# Nanobody substitutions against cellulose synthase operon protein C

The target was cellulose synthase operon protein C from Rhodoplanes serenus.

Target sequence: MAAEDFGQAIRFNPNDPEAFNNRCFSRAVLEQLDAALSDCNEALRLKPQYPDALDSRGLVHLKLGNADKAIADYDQALRMNPRMASALFGRGKAKLRKGDRSGGNADIDRAKGLDPTVAQEFESYGVR

Starting nanobody, numbered sequentially: QVQLQESGGGLVQAGGSLRLSCAKSGRTFRVILMGWFRQAPGKEREFVAAIASHRGYTNYADSVKGRFTILRDKGMNTAYLQMNSLEPEDTAVYYCAALLYDILTREQEAFWGQGTQVTVSS

Computed backbone of the complex, before any changes:
């Protein structure tokens, strides 16, 4: 069965910021990026100081090709949680896509130091 | 090849509890999402619960929130569905499903189990 069919079968009505964030992440890895973005936006409307949702929206923007917006979300997540390996790795990838090789590589190296599996995790999400 | 094997279904009285298990076997894969769906006779398959490997994010259908809990054994690639306060309306075939990443082929693919019957008598 295709991954898209699995994603279409996941249906519920979120009513809190955690449920919106969790669906945002799931939709992002299932390549439902516009719907994921809508969910992450709603999570952050309900809970503006929410590192998990900023990290999730960063991933959505990264996959959409919006490197500047990804960096902004990851920056805000990292101000609240400086040791968030996923946000460091995602910010590093976005920086590389903008041509900032030294900044991008520094973020990636730090992320791998915190979580040695982070690169493989992002590959599984469809980020190379 | 990947196989998903459900267990734990059966007959239970209203208000009772059951715990379903779904074991992933076969090739080594990275688990992205695991979840449970159900289908009652004459109805479409509906979502019950899902859990992501990333940070253990969970989601629940409105009809089961607060009564069901999804868990995942990180080291065993097993998902569990603890079903409490069961009602006759929970009667259905319950299917485990997983979104996996095959490290060798570098592709995502979804897999379904064969289903296990849960019957809740009044």
């Amino acid at each position: 069965m295709a991954a898209e069919d699995f994603g279409q079968a996941i249906r519920f009505n979120p009513n809190d910021p955690e449920a919106f964030n969790n669906r945002c992440f799931s939709r992002a890895v299932l390549e439902q990026l516009d719907a994921a973005l809508s969910d992450c936006n709603e999570a952050l409307r309900l809970k503006p100081q929410y590192p998990d949702a900023l990290d999730s929206r960063g991933l959505v923007h990264l996959k959409l090709g919006n490197a500047d917006k990804a960096i902004a979300d990851y920056d805000q997540a990292l101000r609240m949680n400086p040791r968030m390996a996923s946000a460091l790795f995602g910010r590093g990838k976005a920086k590389l896509r903008k041509g900032d090789r030294s900044g991008g590589n520094a973020d990636i190296d730090r992320a791998k130091g915190l979580d040695p599996t982070v690169a493989q995790e992002f590959e599984s999400y469809g980020v190379r | 090849q990947v196989q998903l094997q459900e267990s734990g279904g059966g007959l239970v009285q209203a208000g009772g509890s059951l715990r379903l298990s779904c074991a992933k076997s076969g090739r080594t894969f990275r688990v992205i999402l695991m979840g449970w769906f159900r289908q009652a006779p004459g109805k479409e398959r509906e979502f019950v619960a899902a859990i992501a490997s990333h940070r253990g994010y969970t989601n629940y259908a409105d009809s089961v929130k607060g009564r069901f809990t999804i868990l995942r054994d990180k080291g065993m690639n097993t998902a569990y569905l603890q079903m409490n306060s069961l009602e006759p309306e929970d009667t259905a075939v319950y299917y485990c499903a997983a979104l996996l990443y095959d490290i060798l082929t570098r592709e995502q693919e979804a897999f379904w189990g064969q289903g296990t019957q849960v019957t809740v008598s009044s």

All structures and effects reported here came from computational prediction, not measurement.

## R55F

Predicted affinity fell sharply after R55F. In the binder's CDR2, R55 had formed a salt bridge with target D52. Phenylalanine lay against target N21, N22, F25 and D52, but this packing apparently could not replace the charge pairing.

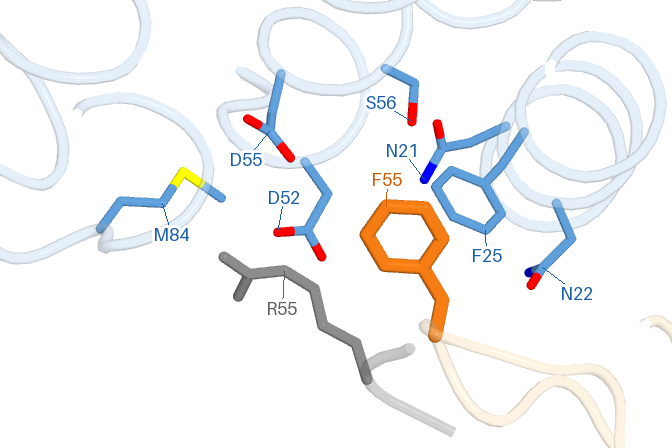
R55F near target F25 and D52, with the old side chain gray, the new one orange and target residues blue. Throughout, dashed lines are the polar contacts of just the one model drawn; the description keeps to bonds found in a majority of the models.

## L99Y and R106Q

Modelled binding was stronger after L99Y and R106Q, and this variant became the parent sequence. In CDR3, tyrosine kept leucine's contacts with target A3 and L30. Glutamine made no stable contact, giving up a salt bridge to target E123 but also removing a positive charge near target R128. Either the larger ring or reduced repulsion may have helped.

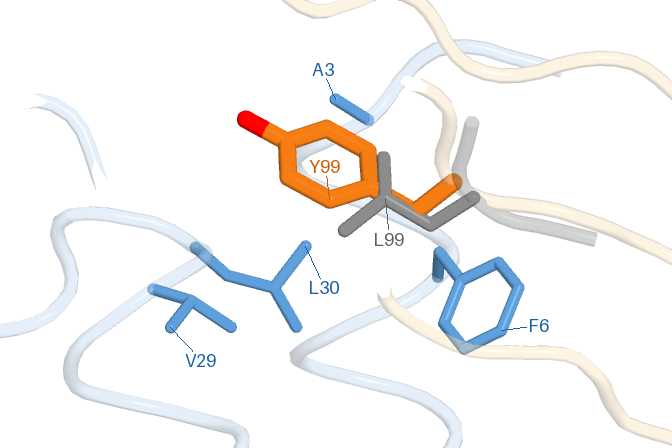
L99Y with target A3, F6, V29 and L30.

## R30K and L33Q

The R30K/L33Q variant looked like a large step backward in the prediction. In CDR1, lysine touched target S124 in place of arginine's hydrogen bond to Q120. Glutamine hydrogen-bonded to target N22 and S26 but lost leucine's contacts with V29 and L30, and the binder shifted. A polar group may suit this nonpolar patch poorly, although neither substitution was tested alone.

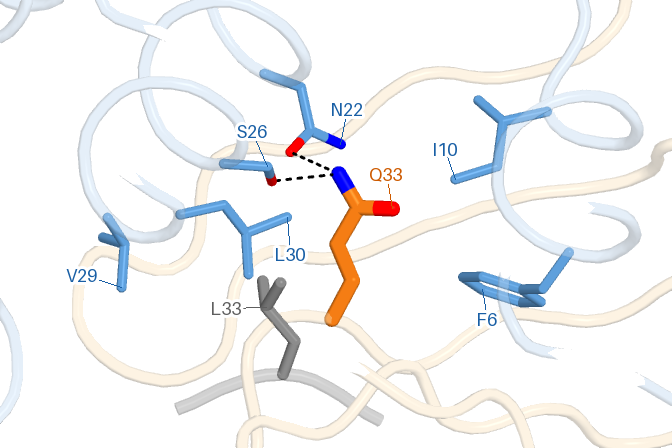
L33Q with target F6, N22, S26, V29 and L30.

## Q108R

Computed affinity increased with Q108R, which was carried forward. The CDR3 glutamine had hydrogen-bonded to the backbone of target S124. Arginine reached the backbones of target V29 and Y125 and formed a salt bridge with E31, which presumably outweighed the like charge of nearby target K63.

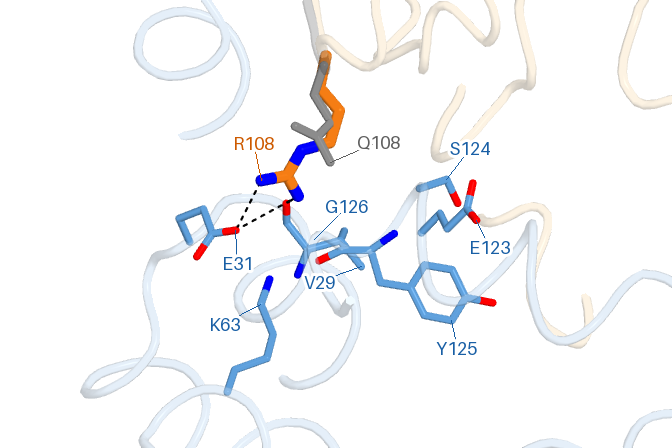
Q108R with target V29, E31, K63, S124 and Y125.

## Q106K and A110V

Predicted binding was about the same after Q106K and A110V, so the parent sequence was retained. In CDR3, lysine restored a salt bridge to target E123, while valine only grazed target A2 and lost alanine's contacts with M1 and F6. These effects may have cancelled, or both may have been small.

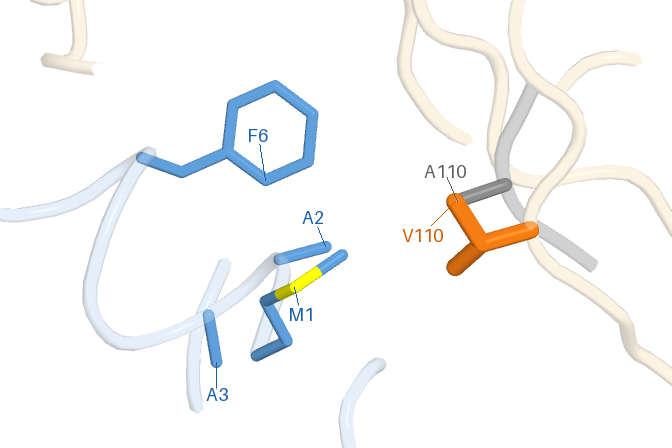
A110V with target M1, A2, A3 and F6.

## G35S and A110V

The G35S/A110V variant was a predicted improvement and became the parent sequence. Serine in CDR1 made slight contact with target F6, where glycine had no stable partner. Valine kept alanine's contact with F6 but not M1, and binder framework D62 gained a hydrogen bond to the backbone of target N13. The pair may have seated the binder better, but the contacts did not show which substitution mattered.

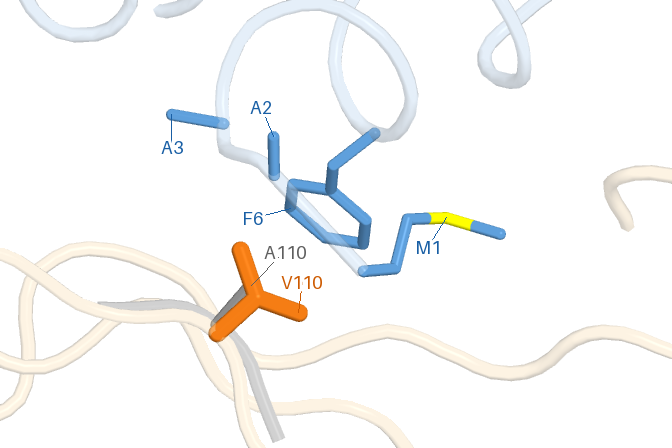
A110V beside target M1, A3 and F6.

## Y99L and R108Q

Relative to the parent sequence, modelled affinity dropped steeply with Y99L and R108Q. Binder Y99 had by then covered target A3, F6, V29 and L30 and hydrogen-bonded to the V29 backbone, whereas leucine touched only F6 and L30. Glutamine returned to the target S124 backbone, forfeiting the E31 salt bridge. The result agreed with the earlier benefit of R108.

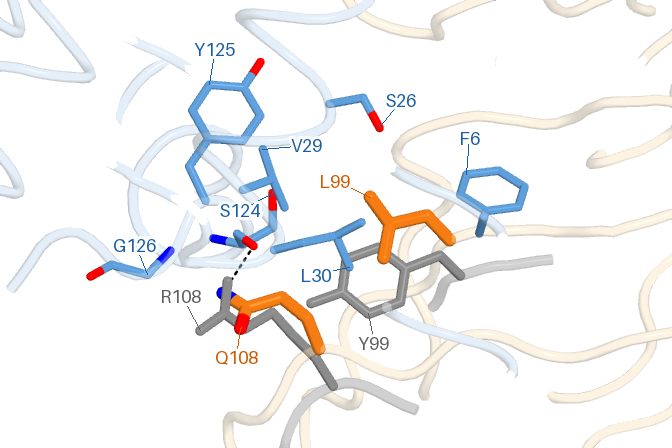
R108Q and Y99L with target F6, V29, L30, S124 and Y125.

## R30P and S35D

Binding was predicted to be much weaker after R30P and S35D. Proline, which cannot donate a hydrogen bond, lost the CDR1 link to target Q120 and only brushed S124. Aspartate, like serine, made marginal contact with target F6. Binder F47 and N59 also lost contact with target F12, so the damage may have spread beyond CDR1.

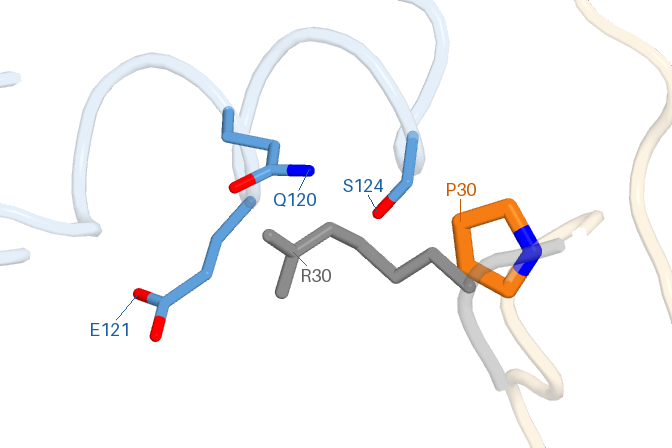
R30P with target Q120, E121 and S124.

## S35D

S35D alone was a step backward in the model. Aspartate lay more closely against target F6 than serine had, placing a charge beside a nonpolar ring, probably at a cost in desolvation. The binder's contacts with target F12 were again lost. The larger decline in the preceding variant suggested that R30P had carried its own penalty.

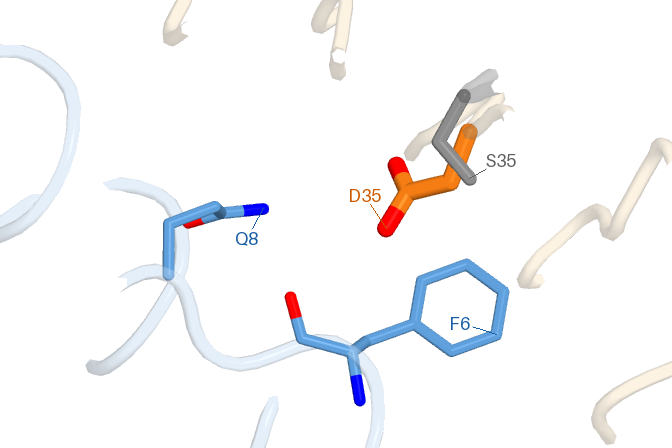
S35D with target F6 and Q8.

## A97Q

Computed affinity decreased greatly following A97Q. Alanine at the base of CDR3 had rested against target F6, whereas glutamine found no stable partner. Binder framework F37 also lost target F6 and A9, and F47 lost F12. A longer, polar side chain probably did not fit this closely packed site.

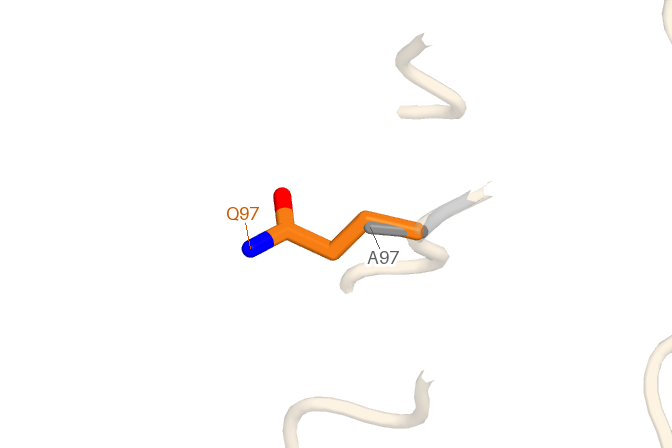
A97Q, with the old binder overlaid on the new pose and no target residue near enough to draw.

## H54F

Modelled binding was essentially unchanged after H54F, which was not carried forward. The CDR2 histidine had contacted target F25 and hydrogen-bonded to Y125, while phenylalanine lay against target E121 and Y125. Binder R55 lost its salt bridge to target D52 as binder R30 gained one to E123, so gains may have offset losses.

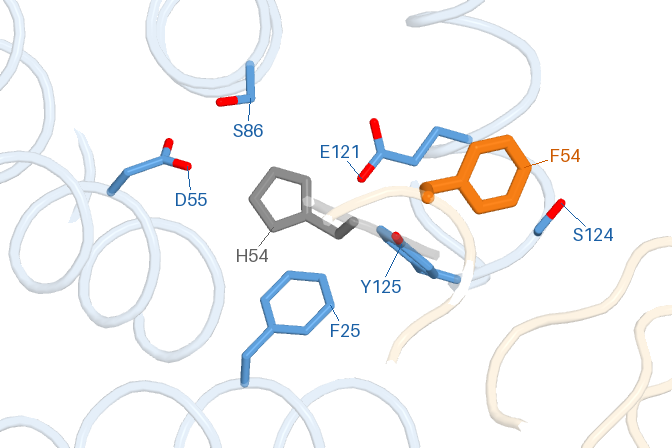
H54F with target F25, E121 and Y125.

## L33M and Y99L

The L33M/Y99L variant was predicted to be a major setback, and the binder shifted. Methionine contacted target N22 and F25 instead of S26 and L30. Leucine at binder position 99 lost target A3, F6 and the hydrogen bond to the V29 backbone. Reshaping both side chains probably loosened their shared hold around target L30.

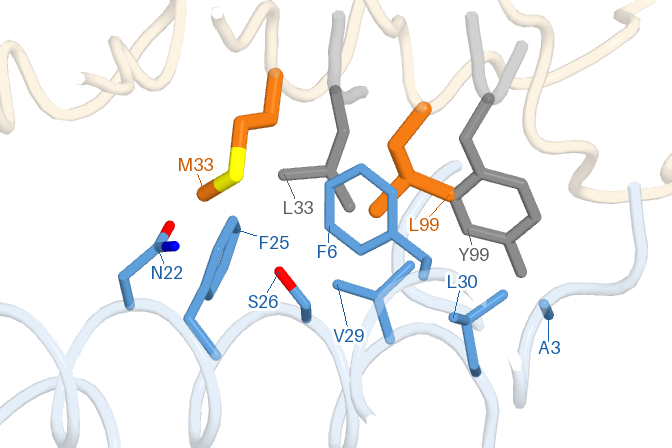
Y99L and L33M with target F6, N22, F25, S26, V29 and L30.

## N59G and Y99L

Expected affinity declined with N59G and Y99L. In CDR2, N59 had contacted target F12, N22 and R23 and hydrogen-bonded to the A19 and R23 backbones, whereas glycine only skimmed target E18. Leucine again lacked tyrosine's hydrogen bond, and the binder moved. Every variant containing Y99L fared worse, which suggested a preference for tyrosine, although that substitution was never isolated.

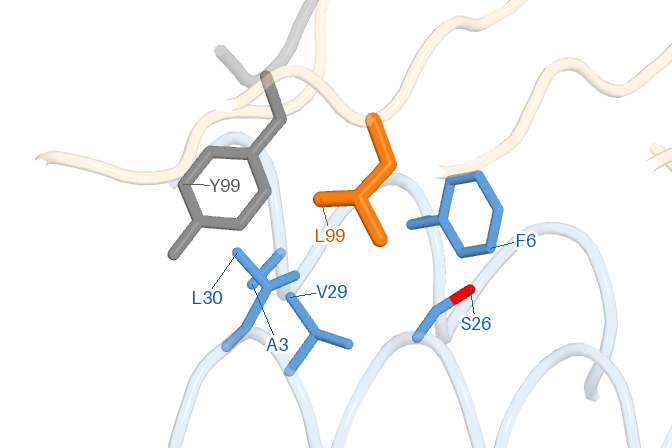
Y99L with target A3, F6, S26, V29 and L30.

## Y57L and Y101R

Predicted binding was far weaker after Y57L and Y101R. In the parent sequence, Y57 in CDR2 lay against target N22, F25 and D52, and Y101 in CDR3 against E123 and S124. The variant could not be placed reliably on the target, so its contacts offered no explanation. Either ring may have been important.

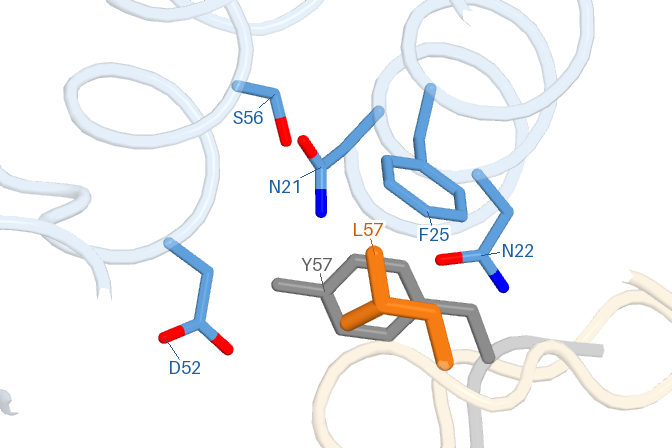
Y57L with target N22, F25 and D52.

## R108T and V110W

The R108T/V110W variant looked like a large loss in the model. Threonine only grazed target S124, losing arginine's backbone hydrogen bonds and its salt bridge to target E31. Tryptophan contacted target A3 and L30 instead of F6, and the binder shifted. Both the shorter reach at position 108 and the bulk at 110 may have contributed.

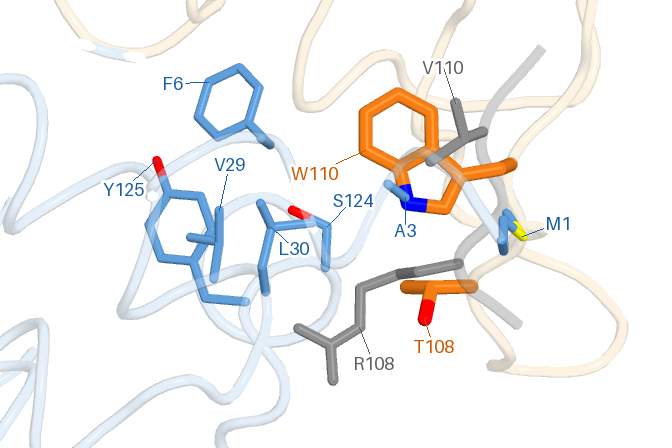
R108T and V110W with target A3, F6, L30, S124 and Y125.

## Resulting design and target preferences

The best design carried G35S, L99Y, R106Q, Q108R and A110V. It was predicted to bind far more strongly than the starting nanobody, with a confidently modelled interface.

Its sequence: QVQLQESGGGLVQAGGSLRLSCAKSGRTFRVILMSWFRQAPGKEREFVAAIASHRGYTNYADSVKGRFTILRDKGMNTAYLQMNSLEPEDTAVYYCAAYLYDILTQEREVFWGQGTQVTVSS

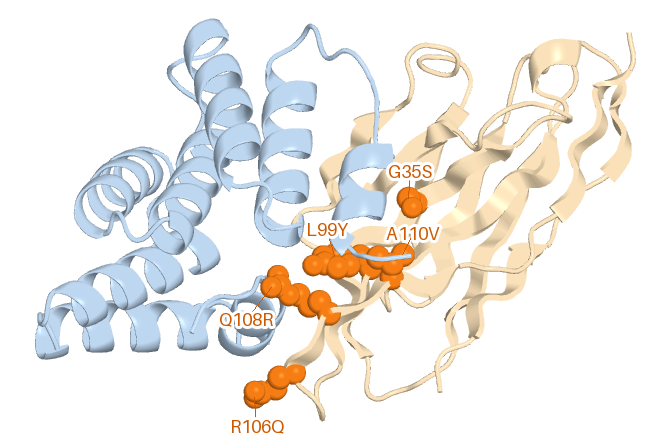
The final complex, with the target pale blue, the binder pale orange and side chains differing from the start as orange spheres.

The predictions favored nonpolar coverage of target F6, V29 and L30, supplied by binder L33, F37, A97, Y99 and V110, with a small side chain at 97 and a small, uncharged one at 35. Long, positive side chains suited binder positions 55 and 108, opposite target D52 and E31, while a salt bridge from position 106 appeared dispensable. Position 54 tolerated either histidine or phenylalanine. Evidence from paired substitutions also favored keeping binder R30 and N59 as hydrogen-bonding residues and Y57 and Y101 as aromatics.

The clearest changes to avoid were an aromatic in place of binder R55, and an acidic or long polar side chain beside target F6. Less certainly, the predictions also disfavored shortening binder residues 99 or 108, replacing L33, or placing a bulky ring at 110.